Substitutions in a nanobody directed at Penicillium Hit family protein 1

The target is Hit family protein 1 from Penicillium, represented by this sequence: MPLTPGHVLVAPRRHYEMLGDMGVQAGQEMGKWLPIISRVVTKTIFGEDPDRHWNVVQNNGARAAQVVPHVHFHIIPRPQTEGVHKPGFAMFGRGQRSELDDDEGEELSRAMRAELVQEIKRIHREEGIDLSADLVDRGKL

The starting nanobody, numbered sequentially along its chain, is: DVQLQESGGGLVQAGGSLRLSCAASGSDEKIVIWGWWRQAPGKEREFVARILVKRYTHLADSVKGRFTISIDSAENTLALQMNRLKPEDTAVYYCFALVEQEYWGQGTQVTVSS

Predicted structure:
Amino acid sequence: MPLTPGHVLVAPRRHYEMLGDMGVQAGQEMGKWLPIISRVVTKTIFGEDPDRHWNVVQNNGARAAQVVPHVHFHIIPRPQTEGVHKPGFAMFGRGQRSELDDDEGEELSRAMRAELVQEIKRIHREEGIDLSADLVDRGKL
Amino acid sequence: DVQLQESGGGLVQAGGSLRLSCAASGSDEKIVIWGWWRQAPGKEREFVARILVKRYTHLADSVKGRFTISIDSAENTLALQMNRLKPEDTAVYYCFALVEQEYWGQGTQVTVSS
């Protein structure tokens, strides 16, 4: 499991080995969901803290550290750390491989799913785009 | 459904302490985010503190070092210990829970006199 709670993977439904193999429609769909999932993940993990930092990482090819031959985007929350010489690095610390309790993983997934439902409602209200049908298909979280 | 009931508000001198409690009933074991927001007169509701999945605590910068948030498992209550209170902390404090949807308590008044 990754070192940060809230580390999620976003992947297209169809198989593409590398990013360049995706057609325009698949790319548009991915581009739509990456910001949405990013907002959901960071709101879940950081709440109302406006100082939200995260990575979106996608690797192509073995020399670029692609281990699984399928396109997948890592969304990695980066909570504030004061370096290895300061407290607060415990459960998200570098080199610490704490088991995420199976119950904790399920609860975090439930929290993200709840936040996703709220974000879809916000998008409908504020942007006029109804994504609720896609939510049923996107139960990956 | 979840029902939330706050208690512990009141009047206190600056520098003093108060402890707020929020009792949850109903489907409270499914709460994934449990926390406190506050609203001063004429201002928007603002975040104070929360616990994510009963483990990860987060506090607003304005209260870090002075407030502590915790869950009392024996009493199934969320607590907010507020120390070194300032007049700026005067507000109605609302208990908040996220399950499948957002649930809010009725609020409890905290008044800090100078």
């Amino acid at each position: 499991m990754p070192l940060t709670p809230g580390h999620v993977l976003v992947a297209p439904r169809r198989h593409y080995e590398m990013l360049g193999d995706m057609g325009v429609q698949a790319g548009q769909e991915m581009g739509k969901w990456l910001p949405i999932i990013s907002r959901v993940v960071t709101k879940t993990i950081f709440g109302e803290d406006p100082d939200r930092h995260w990575n979106v990482v996608q690797n192509n090819g073995a020399r670029a550290a692609q281990v699984v031959p399928h396109v997948h985007f890592h969304i990695i929350p980066r909570p504030q750390t004061e370096g290895v010489h300061k407290p607060g690095f415990a459960m998200f610390g570098r080199g610490q491989r704490s088991e995420l309790d199976d119950d904790e993983g399920e609860e975090l997934s439930r929290a993200m799913r709840a936040e996703l439902v709220q974000e879809i409602k916000r998008i409908h209200r504020e942007e006029g785009i109804d994504l609720s049908a896609d939510l049923v298909d996107r139960g990956k979280l | 459904d979840v029902q939330l009931q706050e208690s512990g508000g009141g009047l206190v001198q600056a520098g003093g302490s108060l402890r707020l409690s929020c009792a949850a009933s109903g489907s409270d074991e499914k709460i994934v985010i449990w926390g406190w927001w506050r609203q001063a007169p004429g201002k928007e509701r603002e975040f104070v503190a929360r616990i994510l999945v009963k483990r990860y605590t987060h506090l607003a910068d304005s209260v870090k070092g002075r407030f502590t948030i915790s869950i009392d498992s024996a009493e199934n209550t969320l607590a907010l210990q507020m120390n070194r209170l300032k007049p700026e902390d005067t507000a109605v404090y609302y208990c908040f829970a996220l399950v499948e949807q957002e649930y809010w308590g009725q609020g409890t008044q905290v008044t800090v006199s100078s």

All structures and binding outcomes described here are computed predictions, not measurements.

The first design carries R50Y in CDR2 and is inferior by the score to the starting nanobody, which remains the working design. The binder's Arg50 hydrogen bonds to the backbone of target Thr44 and Ile45, whereas the tyrosine variant has no reliably predicted binding mode. A rigid ring with one hydroxyl probably cannot replace a flexible arginine that offers several hydrogen bond donors.

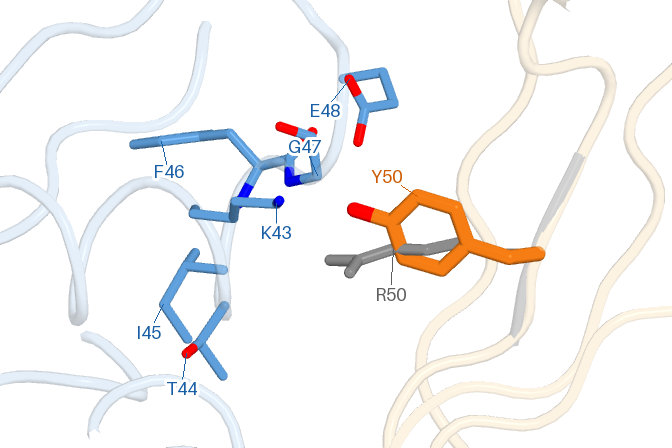
R50Y overlaid on the earlier pose near target Thr44 and Ile45, with the old side chain gray, the new one orange and target residues blue. Dashes in these pictures mark polar contacts in a single prediction; the text follows the consensus of the predictions, so the two can differ.

With Y56V, also in CDR2, predicted affinity falls. The binder's Tyr56 rests against target Pro5, Phe92 and Glu104 and hydrogen bonds to Glu104. Valine is much shorter and has no polar group, which may explain why the model cannot settle on a complex. Tyrosine is kept.

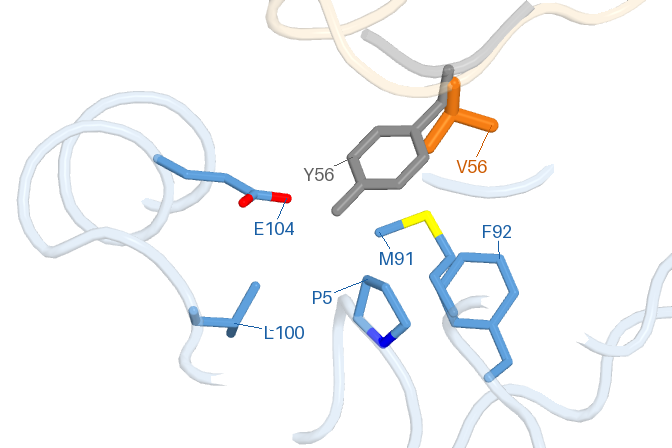
Y56V overlaid on the earlier pose beside target Pro5, Phe92 and Glu104.

The combination V32Y/R50M/R55K/L98N is predicted to be deleterious and is set aside. It alters all three CDRs, and the resulting placement on the target is uncertain. In the working design, Val32 contacts target Arg110 and Ala111, Arg55 pairs with target Asp101 and Glu104, and Leu98 lies against target Ala114 and Glu115. Methionine cannot supply the side-chain hydrogen bonds of Arg50, and asparagine is more polar than Leu98, but no single substitution can be blamed.

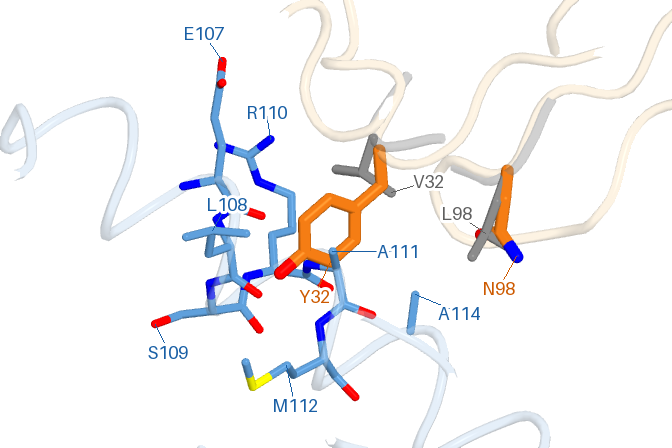
V32Y and L98N overlaid on the earlier pose near target Arg110, Ala111 and Ala114.

V32I, in CDR1, gives a design that is inferior by the score. The binder's Val32 sits on the target helix at Arg110 and Ala111, and adding one carbon leaves the binding mode unresolved. The contacts do not explain this sensitivity to a small change, and valine stays.

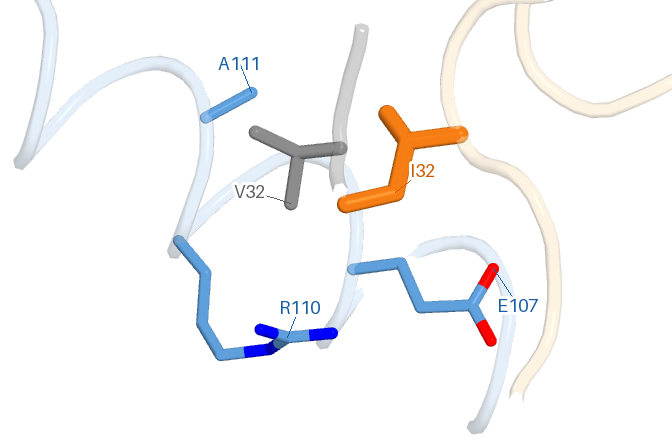
V32I with target Glu107, Arg110 and Ala111.

R55K, in CDR2, is predicted to be beneficial and enters the working design. Arg55 forms salt bridges with target Asp101 and Glu104 and also packs against Glu104, while Lys55 keeps only the salt bridge to Glu104. Elsewhere, the binder's Glu102 gains a contact with target Gln118. Lysine preserves the positive charge facing this acidic patch, and its slimmer tip may let the nanobody seat differently, although the contacts alone do not establish that.

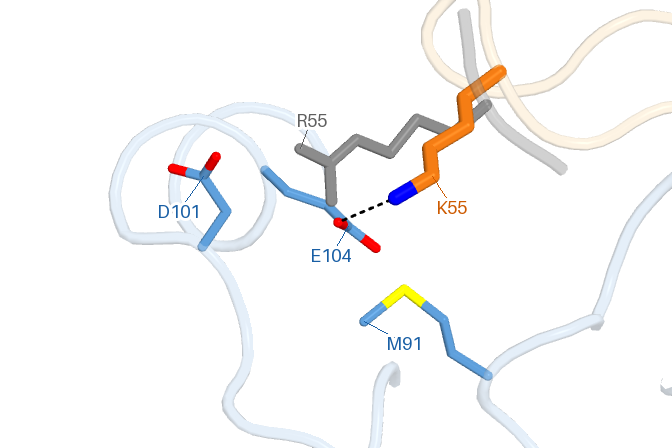
R55K with target Met91, Asp101 and Glu104.

Predicted affinity rises with V32Y, which joins R55K in the working design. Tyr32 retains valine's contacts with target Arg110 and Ala111 and extends to Glu107. The binder's Ile33 now meets target Ala111 and its Arg50 meets target Gly47, while the Glu102 contact with target Gln118 recedes. The broad ring plausibly covers more of the helix, lying along the aliphatic parts of its charged side chains. Since V32Y and R55K work together here, the earlier fourfold design probably suffered from R50M, L98N or both.

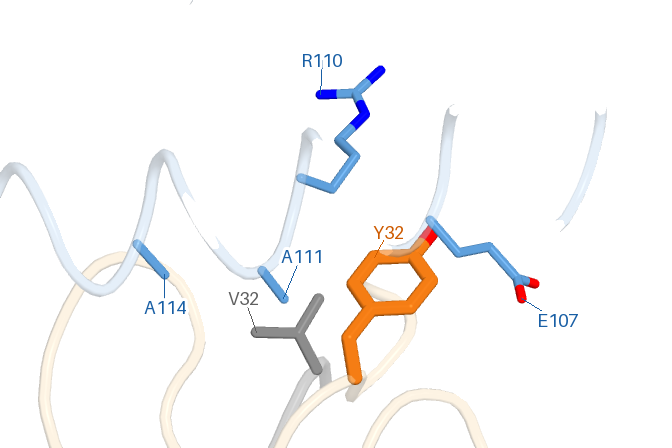
V32Y with target Glu107, Arg110, Ala111 and Ala114.

The design with V53F, in CDR2, is far inferior by the score and is dropped. The binder's Val53 fits against target Glu107 and Leu108, but no dependable complex emerges with phenylalanine. Both residues are hydrophobic, so the likely difficulty is shape: there may be too little room against the helix for a ring.

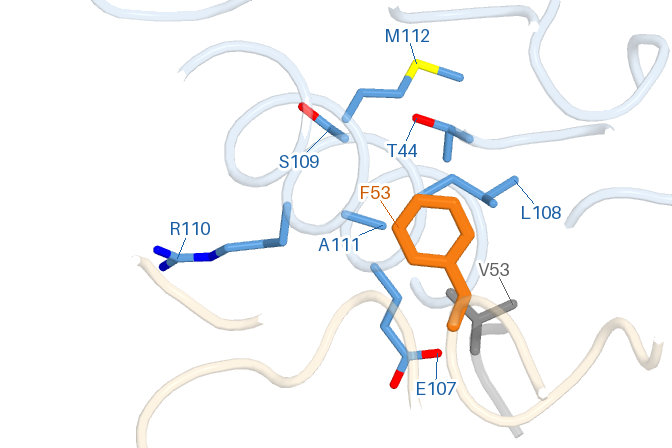
V53F overlaid on the earlier pose near target Glu107, Leu108 and Ala111.

With Y32W/I33V/R50L/L98G, predicted affinity falls sharply. The design, which the model cannot place with confidence, enlarges the binder's ring at position 32 and trims Ile33, which contacts target Ala111 and Glu115. It also removes the Arg50 hydrogen bond donors and the whole Leu98 side chain, which in the working design spans target Ala114, Glu115 and Gln118. Any of these could contribute, and none is retained.

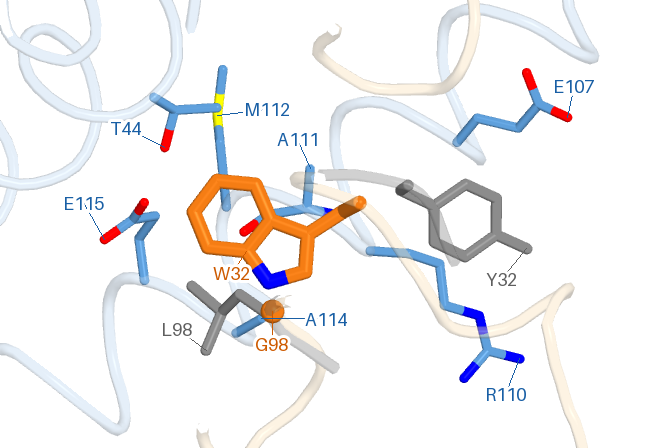
Y32W and L98G overlaid on the earlier pose near target Arg110, Ala111, Ala114 and Glu115.

Y56K is predicted to be strongly deleterious. In the working design, Tyr56 contacts target Pro5 and Glu104 and hydrogen bonds to the latter. Lysine could in principle pair with that glutamate, yet its binding mode is undefined. Taken with Y56V, this suggests that neither a small hydrophobe nor a positive charge replaces the tyrosine's flat ring and hydroxyl, so Tyr56 stays.

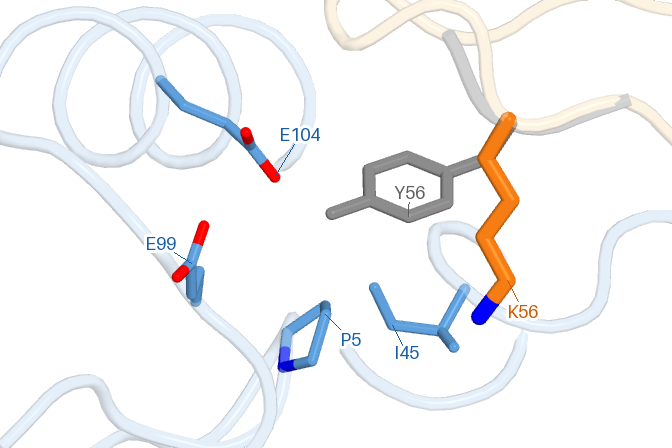
Y56K overlaid on the earlier pose beside target Pro5, Ile45 and Glu104.

The combination Y32F/L52A/V53P/K55R is much inferior by the score and is discarded. The binder's Leu52 bridges target Thr44, Ile45 and Leu108, a largely hydrophobic surface that alanine is probably too short to cover. Proline may distort CDR2, phenylalanine lacks the Tyr32 hydroxyl, and K55R reverses an earlier gain. Without a well-defined complex or separate variants, their effects cannot be apportioned.

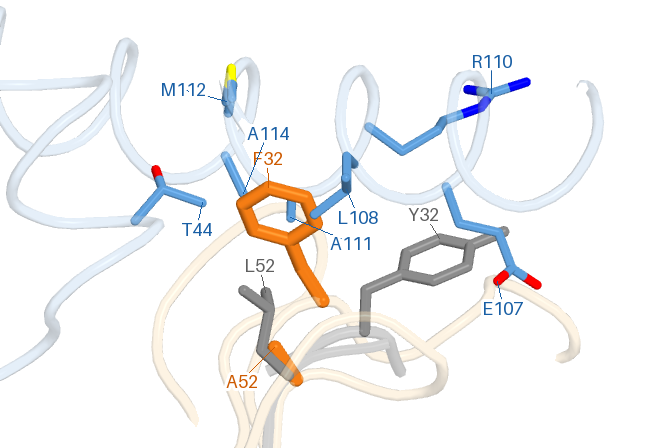
Y32F and L52A overlaid on the earlier pose near target Thr44, Leu108, Arg110 and Ala111.

Predicted affinity falls steeply with E100M, in CDR3, and glutamate is kept. The binder's Glu100 only grazes target Val117, Gln118 and Lys121, yet the methionine variant has no convincing placement. Such light contacts do not account for the size of the loss. One possibility is that a negative charge is useful near Lys121, although no salt bridge is modelled.

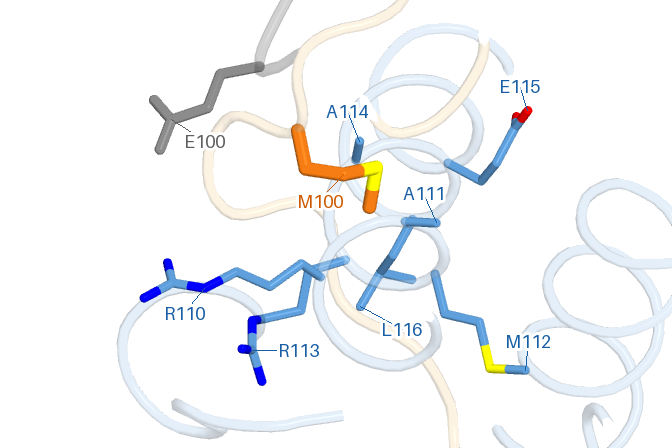
E100M overlaid on the earlier pose with target Arg110 through Leu116.

L52D/V53I/Y56E/L98G is predicted to be highly deleterious, leaving the working design unchanged. The variant's orientation on the target is uncertain. Asp52 would bring a charge to the surface formed by target Thr44, Ile45 and Leu108, Glu56 would face the like charge of target Glu104, and Gly98 has no side chain to lay on the helix. With these changes alongside it, the conservative V53I cannot be judged.

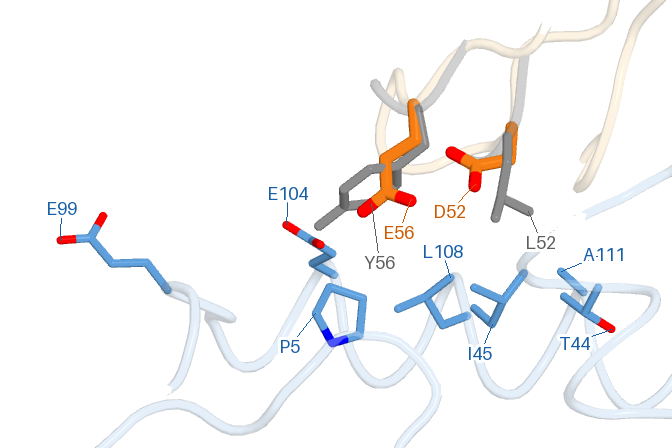
Y56E and L52D overlaid on the earlier pose near target Pro5, Thr44, Ile45, Glu104 and Leu108.

Y32I yields a design far inferior by the score. The contacts of Tyr32 with target Glu107, Arg110 and Ala111 give way to an unresolved binding mode. Isoleucine has now fared worse than both valine and tyrosine, suggesting that shape matters more here than added hydrophobic bulk. The working design keeps Tyr32.

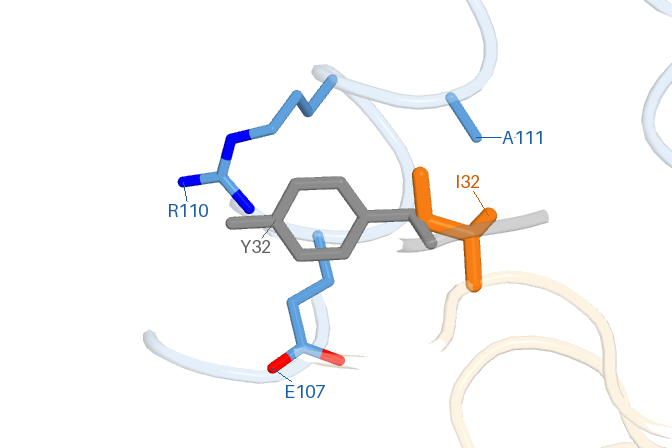
Y32I with target Glu107, Arg110 and Ala111.

The design with H58N, in CDR2, is superior by the score and becomes the working design. The binder's His58 hydrogen bonds to the backbone of target Ile45, whereas Asn58 merely brushes Ile45 and Phe46. The contact between binder Arg50 and target Gly47 is also lost. The histidine's hydrogen bond thus appears dispensable, but the contacts leave the gain itself unexplained.

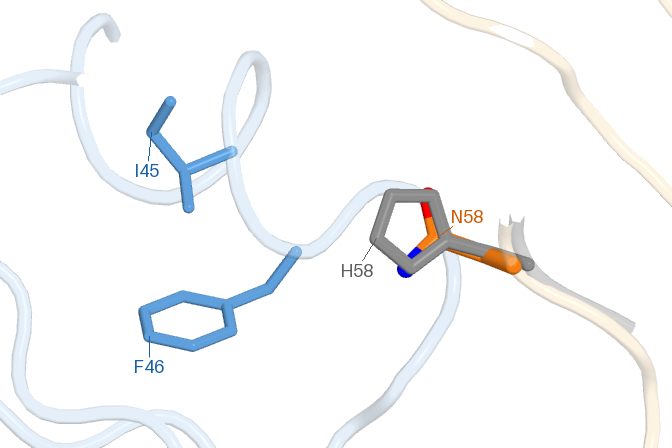
H58N with target Ile45 and Phe46.

E102S, in CDR3, is predicted to be strongly deleterious and is not adopted. The binder's Glu102 makes only marginal contact with target Gln118, yet with serine the model finds no trustworthy arrangement. A longer side chain may help at this edge of the interface or support the CDR3 conformation, but so faint a contact offers little evidence.

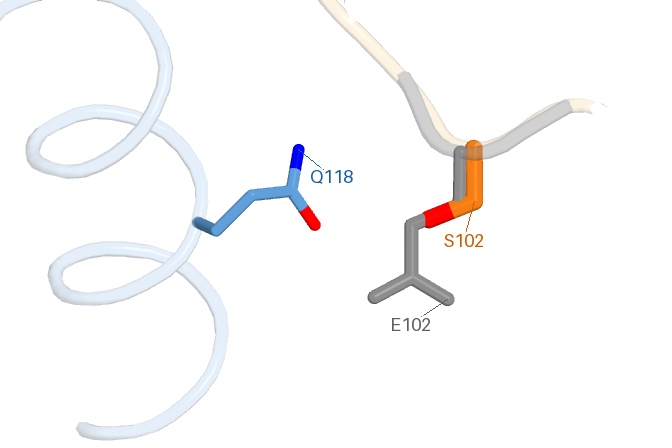
E102S overlaid on the earlier pose beside target Gln118.

With K30P/V53I/E100D/E102K, predicted affinity rises, and all four substitutions pass into the working design. Ile53 keeps valine's contacts with target Glu107 and Leu108 and adds Glu104, consistent with room for a modestly larger aliphatic group. Lys102 packs against target Gln118, which glutamate only skimmed, suggesting that this position need not be acidic. Asp100 preserves the negative charge and the light contacts with target Val117, Gln118 and Lys121. Position 30, in CDR1, has no persistent target contact as either lysine or proline. The gain belongs to the set, since no member is tested alone.

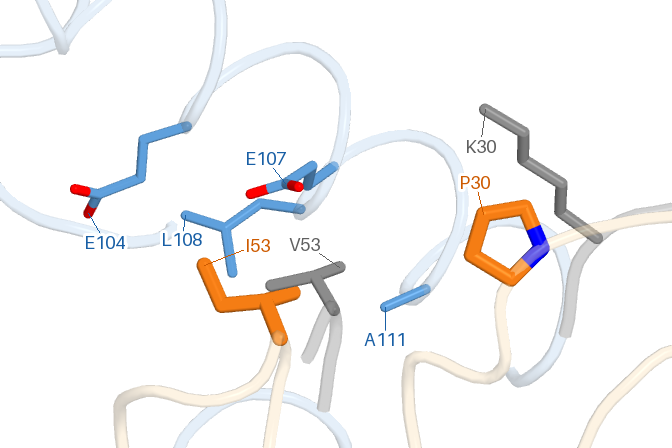
V53I and K30P with target Glu104, Glu107, Leu108 and Ala111.

Y32Q is far inferior by the score, so tyrosine is retained. Glutamine can form hydrogen bonds but lacks the broad face that Tyr32 presents to target Glu107, Arg110 and Ala111, and its complex is poorly defined. Together with Y32I, this suggests that neither polarity nor hydrophobicity alone reproduces the fit of the ring.

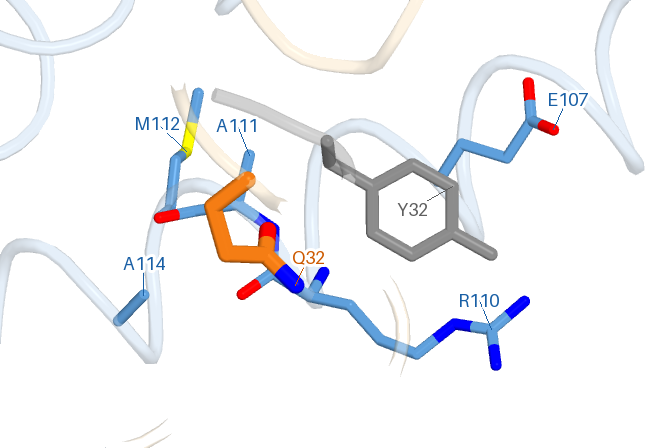
Y32Q overlaid on the earlier pose near target Glu107, Arg110 and Ala111.

Predicted affinity falls markedly with Y32R/I33T/I53D/N58D, and the working design stands. No reliable binding mode is found. Asp53 would place a negative charge beside target Glu104 and Glu107, and Arg32 a positive one near target Arg110, though also near Glu107. Thr33 reduces the hydrophobic surface facing target Ala111, and Asp58 adds charge near target Ile45, Phe46 and Gly47. Poor charge matching and lost packing are both plausible, but cannot be separated.

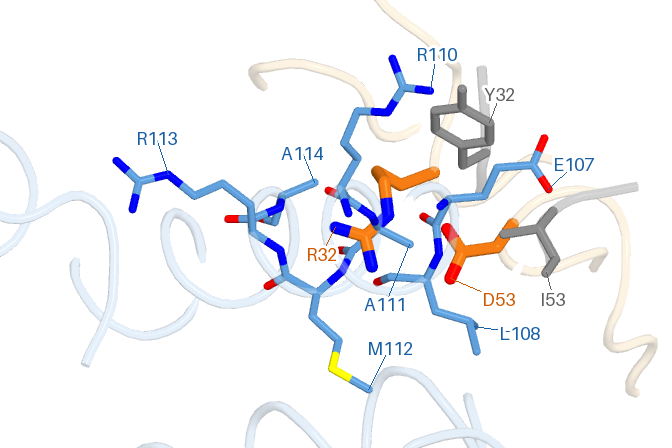
I53D and Y32R overlaid on the earlier pose near target Glu107, Leu108, Arg110 and Ala111.

The best design overall carries K30P/V32Y/V53I/R55K/H58N/E100D/E102K. It is far superior by the score to the starting nanobody, and its interface is predicted with confidence. Its sequence is: DVQLQESGGGLVQAGGSLRLSCAASGSDEPIYIWGWWRQAPGKEREFVARILIKKYTNLADSVKGRFTISIDSAENTLALQMNRLKPEDTAVYYCFALVDQKYWGQGTQVTVSS

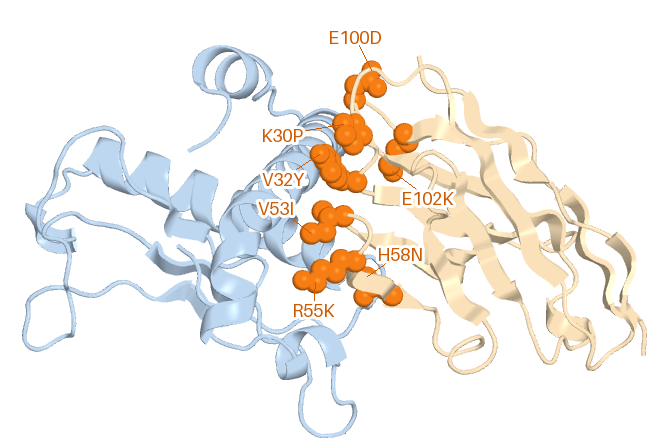
The final complex, with the target pale blue, the binder pale orange and the side chains that differ from the start as orange spheres.

The predictions favor a binder that follows the target helix from Glu104 to Gln118 while also engaging Thr44, Ile45 and the nearby loop. Along the helix, the preferred binder residues are tyrosine at 32, over target Glu107, Arg110 and Ala111, and a compact branched hydrophobe at 53, against target Leu108. Target Glu104 is best served by a salt bridge from Lys55 and by the ring and hydroxyl of Tyr56. The binder's Arg50 supplies hydrogen bonds to the backbone of target Thr44 and Ile45, while position 58 does better with asparagine than histidine.

The binder's Ile33, Leu52 and Leu98 add aliphatic packing, and its framework residues Trp37 and Phe47 rest on target Glu48, although none of these is tested individually. At the CDR3 edge, the favored designs have an acidic residue at 100 and a long side chain at 102. The predictions argue against tyrosine at 50, phenylalanine at 53, isoleucine or glutamine at 32, and valine or lysine at 56. Combinations that shrink the packing side chains or put acids beside target Glu104 and Glu107 are also disfavored. Even lightly contacting positions call for care, since methionine at 100 and serine at 102 each bring a large predicted loss.